# Fitting an antibody Fv to a DUF427 domain-containing protein

This site on a DUF427 domain-containing protein posed a problem of mixed chemistry. Nonpolar side chains lay among charged groups and exposed backbone, and a polar group that gives up water on binding generally needs a new partner.

Target sequence: MKATWNGQIIARSSDTVVVEGNHYFPLESVRQEFLRPSDTHTVCPWKGTASYSTLEVGGERNPDAAWFYPEPKDAARQIRGRVAFWKGVQVQED

Starting Fv: VH: EVQLVESGGGLVQPGRSLRLSCTASGFKKNIVIDDWVRQAPGKGLEWVAEIIYSIVYSHTEYAESVKGRFTISRDDSKSIVYLQMNSLRTEDTALYYCTRGSVDWDTDDFFKFMDVWGKGTTVTVSS VL: DIQMTQSPSSVSASVGDRVTITCRASQSISSKLNWYQQKPGKAPKLLIYKASNLQSGVPSRFSGSGSGTDFTLTISSLQPEDFASYFCQQGSSYSRTFGGGTKVEME

Predicted structure:
Amino acid sequence: MKATWNGQIIARSSDTVVVEGNHYFPLESVRQEFLRPSDTHTVCPWKGTASYSTLEVGGERNPDAAWFYPEPKDAARQIRGRVAFWKGVQVQED
Amino acid sequence: EVQLVESGGGLVQPGRSLRLSCTASGFKKNIVIDDWVRQAPGKGLEWVAEIIYSIVYSHTEYAESVKGRFTISRDDSKSIVYLQMNSLRTEDTALYYCTRGSVDWDTDDFFKFMDVWGKGTTVTVSS
Amino acid sequence: DIQMTQSPSSVSASVGDRVTITCRASQSISSKLNWYQQKPGKAPKLLIYKASNLQSGVPSRFSGSGSGTDFTLTISSLQPEDFASYFCQQGSSYSRTFGGGTKVEME
């Protein structure tokens, strides 16, 4: 799987986990130079609290385009240490 | 040019605690992957713990043998990785290595390997 | 956790011998297997990453092969400096388990 935005590969891995149709990439497979801190959080009743990151690629910003669960609930433990993408980030097979 | 130096080992009684430190030099990073690996006298290598540290997210993993007793952490401002070892047992007696891994994702997939190792610090747990 | 079964546990060999070490994962790890060499009193050193890629500075007499669950390290002609212990390690996400090791010692 690869995640692409603004002409750059953001993450690439064969080790994604699919939950609710979203691919969760291992944190170490994500190009960290594109990540920016965000204070946005949301709560999912069964996954727990999501944290977000903004993508910045080539001077363009995509606010909160990455999300992750630092401390997921037991039912979602498989997504711990992983990052998912949305908001125009293309996630597709290699 | 990257060097890892472990410290904090020693002789302790069962049930006591120790904190190991690993100091790194010569490294600029967007992501840091550090592990602790131990080797009991005359035995093989045993992975203990890992921290994956990025600007937005850190993730830790532990071997089952130490889960709930050991905690890995990182002070990025000082480039120090810690291993807090609580409720020590005689089977924790080992030489403890700090390692730093590289991630290669120029290929079709990412993978990890431990390409920098310290000299180790000895922990002896004995009554 | 993924268990790594390494064999043999030891081998006695002479300089010039071909040495083969095997490693089996309890489940498929694709090609995410690393090999390390450890000489007495020294820290381990990476030899081979991603099953078959030689680390910089590693002699060409070392080779690795395999994918899925079964992996092999081969030393085509053993040299005096190759008497050491060898460990496989799976490099997949979140689990870093090592094989039990193989001690290559002088006959």

All structures and outcomes here were computed, and experiments might show different effects on binding. Antibody residues carry the label VH or VL, and unlabelled residues belong to the target. Numbering is sequential along each chain. Each variant was compared with its parent, the best design up to that point.

## Threonine in place of VH Ser54, glutamate in place of VH Asp108

This pair was expected to enhance affinity and was carried forward. In CDR-H2, VH Thr54 gave up serine's hydrogen bond to Gln32 but stayed against that residue and also reached Leu27, plausibly through its extra methyl group. VH Glu108, like the aspartate, only grazed the target. Neither mutation was tested alone.

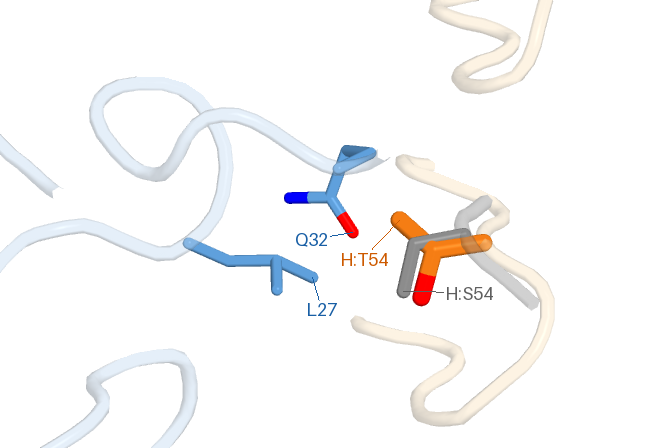
Threonine in place of VH Ser54 beside Leu27 and Gln32, with the old side chain gray, the new one orange and target residues blue. Dashes in these pictures mark polar contacts in a single prediction; the text counts only contacts that most of the models share.

## Arginine in place of VH Asn30, serine in place of VH Thr54, tyrosine in place of VH Phe110, asparagine in place of VH Phe111

The variant was inferior by the score. VH Tyr110 hydrogen-bonded to Asp15 and Glu28 but lost phenylalanine's contacts with Ser13 and Ser29, while VH Ser54 let go of Leu27. These losses may have outweighed the closer fit of VH Arg30 against Gln32 and Glu33.

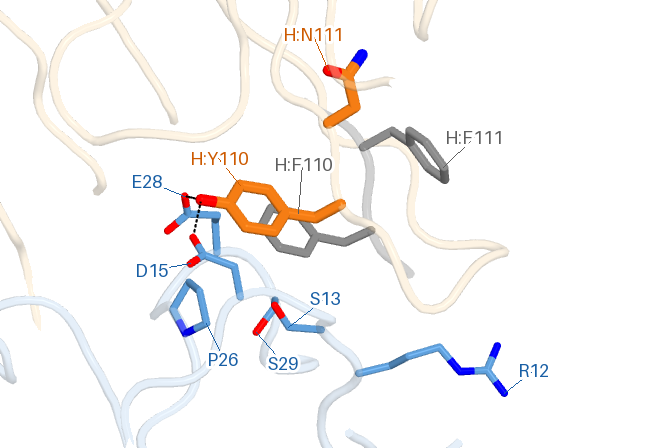
Tyrosine and asparagine in place of VH Phe110 and VH Phe111, with Asp15, Pro26 and Glu28.

## Tryptophan in place of VH Ile33, valine in place of VH Tyr57, methionine in place of VH Glu108, serine in place of VH Asp109

These mutations were predicted to be severely damaging, and no reliable complex emerged. In the parent, VH Tyr57 lay against Leu27, Phe68, Pro70 and Gly81, and VH Asp109 hydrogen-bonded to Ser14. Shortening both may have removed separate anchors at once.

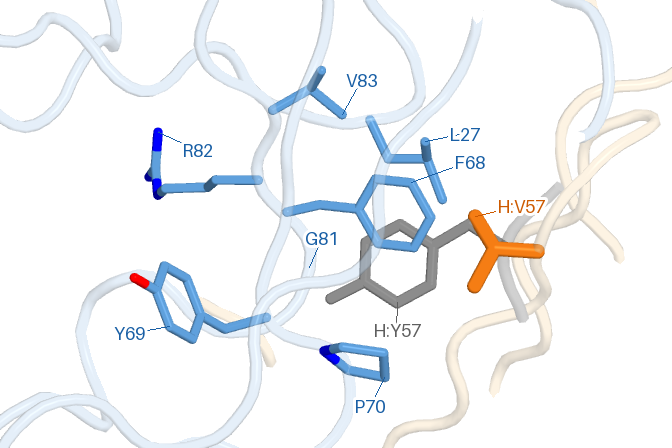
Valine in place of VH Tyr57, with Leu27, Phe68 and Gly81.

## Serine in place of VH Ile31, aspartate in place of VH Thr107, tyrosine in place of VH Phe111, threonine in place of VL Asn53

Computed to be favorable, this variant became the parent. VH Ser31 lost isoleucine's contacts with Glu28 and Gln32, and VH Asp107 only brushed Arg12, to which the threonine's backbone had hydrogen-bonded. The other positions made no lasting contact, so the interface did not explain the gain.

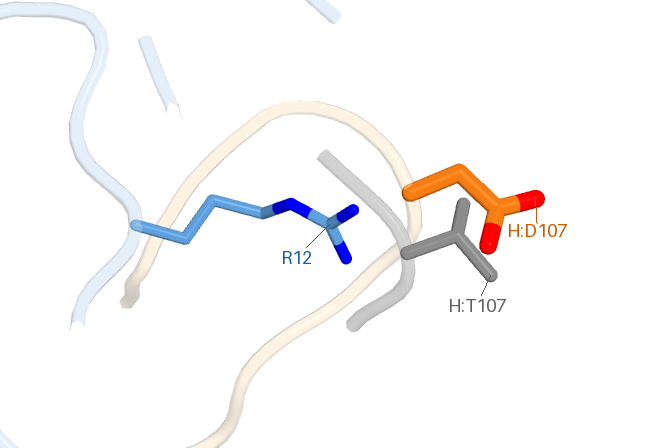
Aspartate in place of VH Thr107, with Arg12.

## Threonine in place of VH Ile55, serine in place of VH Trp105, arginine in place of VH Glu108, asparagine in place of VH Asp109

This set was expected to reduce affinity sharply. VH Trp105 had covered Ser29 and Arg31, whereas serine held neither. VH Asn109 lost aspartate's hydrogen bonds to Ser14, and new ones from the VH Arg108 backbone apparently did not compensate.

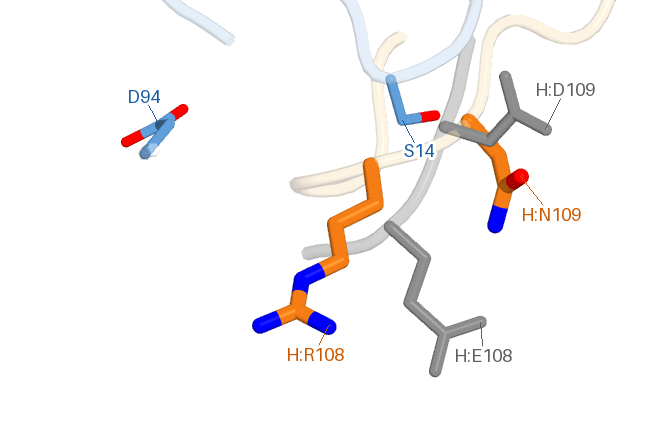
Arginine and asparagine in place of VH Glu108 and VH Asp109, with Ser14 and Asp94, the parent overlaid on the new pose.

## Phenylalanine in place of VH Tyr57, alanine in place of VH Val103, tyrosine in place of VL Ser93

The result was computed to be unfavorable. Lacking a hydroxyl, VH Phe57 stayed against Leu27 and Phe68 but lost the hydrogen bonds to the Tyr69 and Gly81 backbone. VL Tyr93 also lost serine's bond to Asp15, so the cost may have been shared.

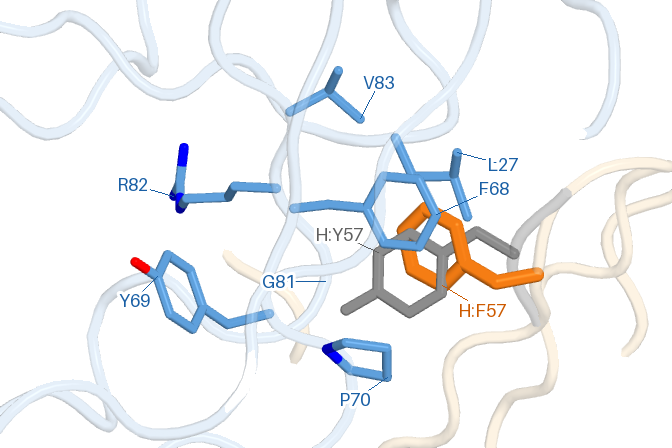
Phenylalanine in place of VH Tyr57, with Phe68, Tyr69 and Gly81.

## Phenylalanine in place of VH Ile33, asparagine in place of VH Tyr57, phenylalanine in place of VH His59

By the score, this variant was far inferior. Of tyrosine's partners, VH Asn57 retained only Phe68, while VH Phe59 preserved histidine's contacts with Arg80 and Gly81. A short polar amide probably suited the nonpolar patch poorly.

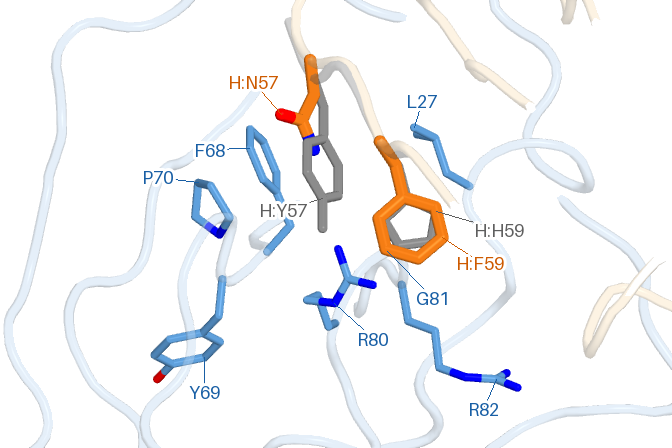
Asparagine and phenylalanine in place of VH Tyr57 and VH His59, with Phe68, Arg80 and Gly81.

## Valine in place of VH Ile55, methionine in place of VH Tyr57

The pair was predicted to be tolerated, with little net change, and the parent stayed. VH Met57 lost tyrosine's hydrogen bonds yet still covered Leu27, Phe68 and Gly81. VH Val55 kept Pro37 and added Leu35. Those bonds therefore seemed dispensable when nonpolar coverage was sufficient.

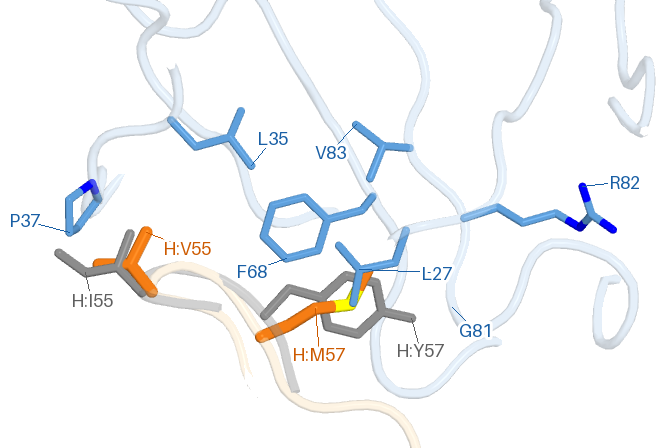
Valine and methionine in place of VH Ile55 and VH Tyr57, with Leu27, Leu35, Pro37 and Phe68.

## Aspartate in place of VH Glu50, asparagine in place of VH Val56, threonine in place of VH Asp107, tyrosine in place of VH Asp109

This combination was computed to be highly unfavorable and could not be placed with confidence. VH Val56 had nestled against Leu35, Arg36, Ser53 and Phe68. Burying an amide there may have been costly, as may losing the carboxylate that held Ser14.

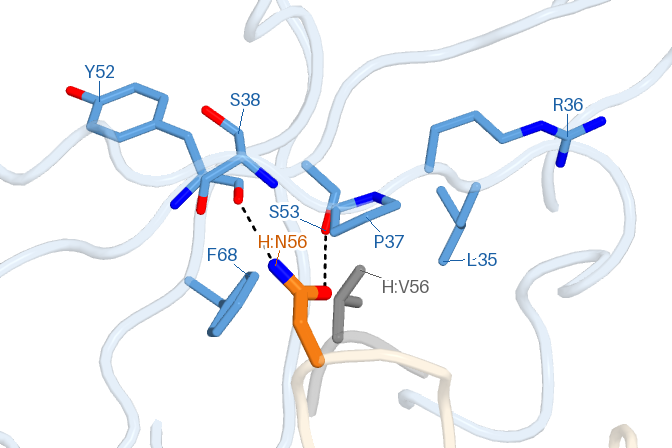
Asparagine in place of VH Val56, with Leu35, Ser53 and Phe68.

## Phenylalanine in place of VH Tyr57, glutamate in place of VH His59, glutamine in place of VH Phe110

Together these were expected to reduce affinity greatly, and the binding geometry was uncertain. The milder decline of the earlier VH Phe57 variant suggested an added cost from removing the other rings, which had rested on Arg80 and Gly81 (VH His59) and around Pro26 (VH Phe110).

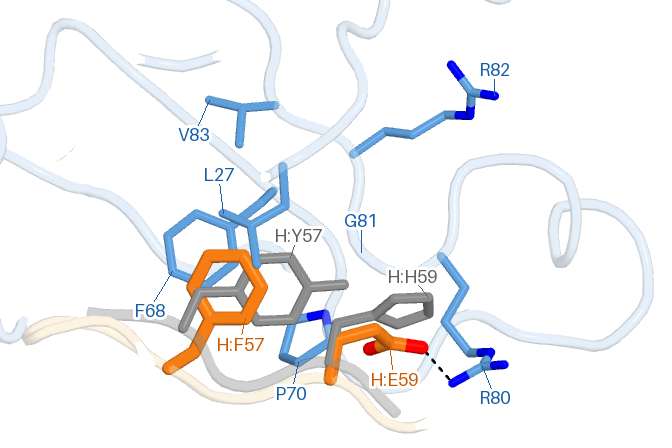
Phenylalanine and glutamate in place of VH Tyr57 and VH His59, with Phe68, Arg80 and Gly81.

## Asparagine in place of VH Ile52, tryptophan in place of VH Asp107, lysine in place of VH Glu108, serine in place of VH Asp109

The mutations were predicted to be very damaging. VH Asn52 kept Leu27 but lost Glu28, and VH Ser109 no longer held Ser14. Although VH Trp107 leaned on Arg12, the unchanged VH Tyr57 and VH Trp105 lost hydrogen bonds to Tyr69 and Ser29, respectively, suggesting wider loosening.

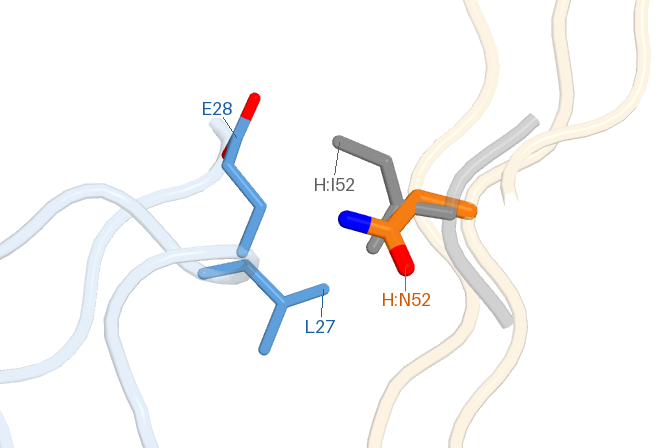
Asparagine in place of VH Ile52, with Leu27 and Glu28.

## Threonine in place of VH Ser58, tyrosine in place of VH Phe110, arginine in place of VL Ser30

This variant was superior by the score and became the parent. The long VL Arg30 side chain hydrogen-bonded to Ser14, which serine had not reached. VH Tyr110 this time preserved phenylalanine's contacts, and VH Thr58 made no stable contact. The arginine was a plausible contributor, though never isolated.

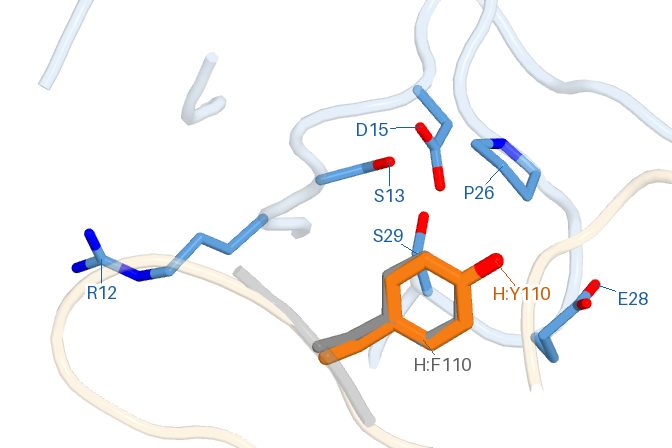
Tyrosine in place of VH Phe110, with Ser13, Pro26, Glu28 and Ser29.

## Proline in place of VH Ile52, threonine in place of VH Glu108, leucine in place of VH Asp109, serine in place of VH Tyr110

Computed to be strongly unfavorable, this set gave no dependable complex. Leucine could not reproduce aspartate's side-chain bonds to Ser14, and serine lacked the ring that had covered Pro26. Proline may also have distorted CDR-H2 beside Leu27.

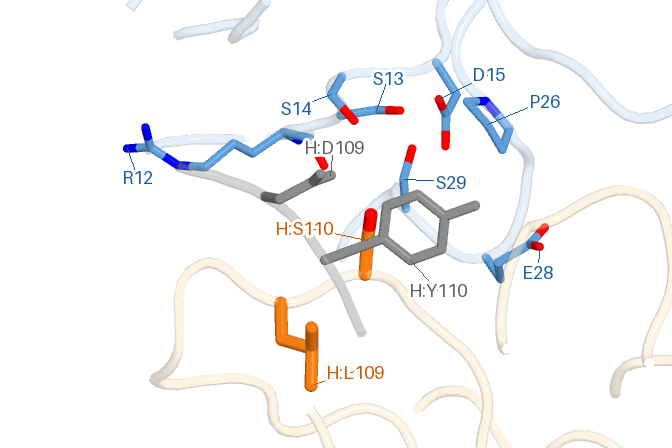
Leucine and serine in place of VH Asp109 and VH Tyr110, overlaid on the parent's pose, with Ser14 and Pro26.

## Asparagine in place of VH Ser31, serine in place of VH His59

A large reduction in affinity was expected for this pair. VH Asn31 still met Gln32, but VH Ser59 lost Arg80 and only skimmed Leu27 and Gly81. The missing bulk of histidine was the likelier cause.

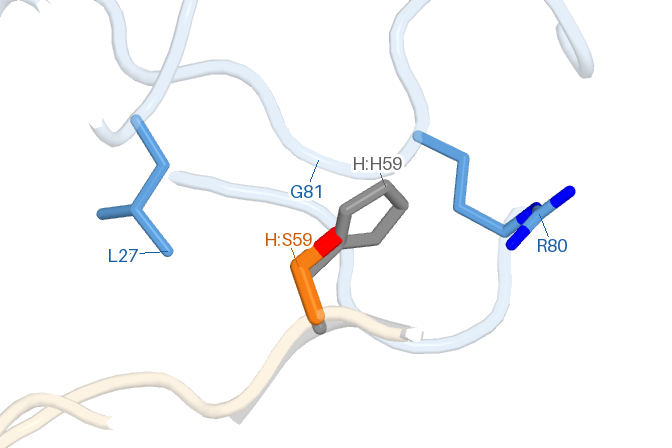
Serine in place of VH His59, with Leu27, Arg80 and Gly81.

## Glutamine in place of VH Val56, lysine in place of VH Tyr57 and VH Glu108, histidine in place of VH Tyr110

The score placed this variant far below the parent. VH Gln56 left Leu35, Ser53 and Phe68 for Pro37, and VH Lys57 kept only Phe68. New hydrogen bonds from VH His110 to Ser13 and Glu28 apparently could not offset the lost nonpolar contact.

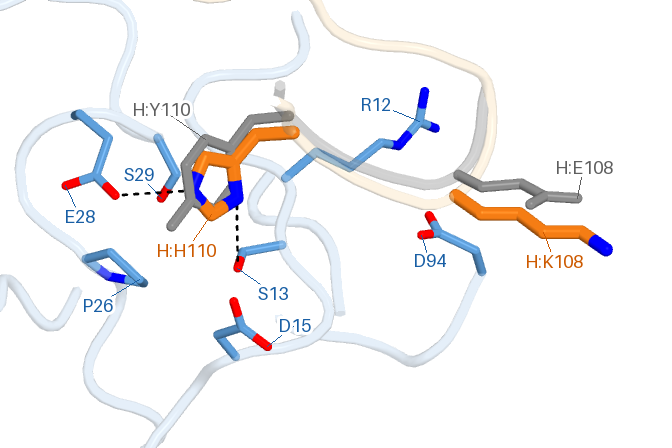
Lysine and histidine in place of VH Glu108 and VH Tyr110, with Ser13, Glu28 and Asp94.

## Arginine in place of VH Ile55, aspartate in place of VH Val56, glycine in place of VH Tyr57

These changes were predicted to be severely damaging and left the pose unresolved. The parent's side chains had covered Leu27, Leu35, Pro37 and Phe68, a nonpolar surface that charged groups and glycine presumably matched poorly.

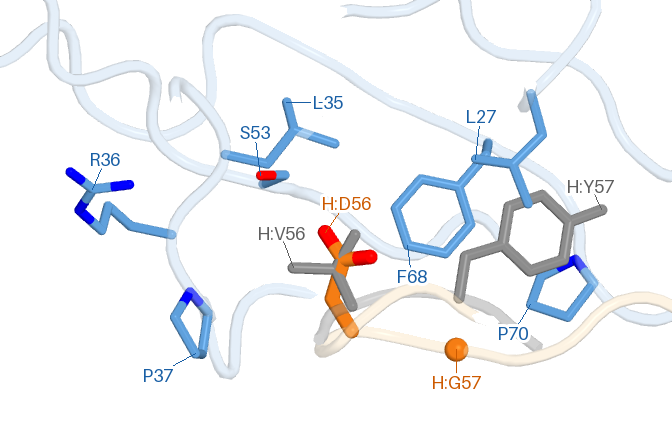
Aspartate and glycine in place of VH Val56 and VH Tyr57, overlaid on the parent's pose, with Leu27, Leu35 and Phe68.

## What the target asked of a binder

The best design was the variant that introduced VL Arg30, which was far superior to the start by the score and had a confidently predicted interface. Its other accumulated changes were VH Ser31, VH Thr54, VH Thr58, VH Asp107, VH Glu108, VH Tyr110, VH Tyr111 and VL Thr53.

Final Fv: VH: EVQLVESGGGLVQPGRSLRLSCTASGFKKNSVIDDWVRQAPGKGLEWVAEIIYTIVYTHTEYAESVKGRFTISRDDSKSIVYLQMNSLRTEDTALYYCTRGSVDWDDEDYYKFMDVWGKGTTVTVSS VL: DIQMTQSPSSVSASVGDRVTITCRASQSIRSKLNWYQQKPGKAPKLLIYKASTLQSGVPSRFSGSGSGTDFTLTISSLQPEDFASYFCQQGSSYSRTFGGGTKVEME

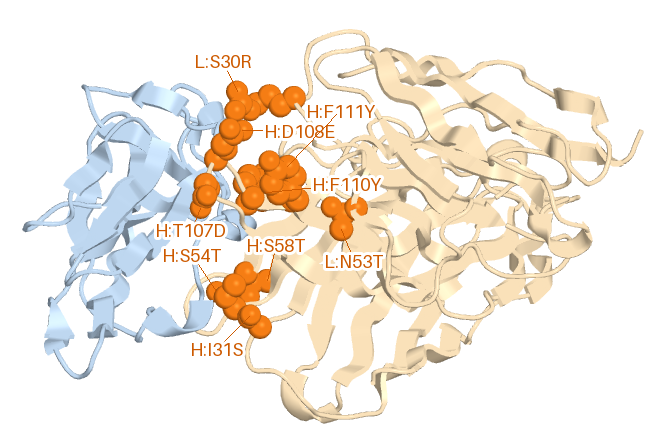
The final complex, with the target pale blue, the binder pale orange and side chains that differ from the start as orange spheres.

The predictions favored nonpolar coverage of Leu27, Leu35, Pro37 and Phe68 by CDR-H2: aliphatic side chains at VH 52, 55 and 56, threonine at VH 54, and tyrosine at VH 57, where methionine was tolerated alongside VH Val55. They also favored VH His59 against Arg80 and Gly81.

In CDR-H3, the preferred designs kept aromatic rings at VH 105 and 110, around Ser29, and aspartate at VH 109, which VL Arg30 joined in hydrogen-bonding to Ser14. Salt bridges linked VH Glu61 to Arg80, and VH Lys112 and VL Arg96 to Glu28, though no mutation tested them.

The predictions disfavored amides or charges at VH 56 and 57, small side chains in place of the interface rings, and every tested replacement of VH Asp109. Because mutations always came in groups, each of these preferences remained an inference.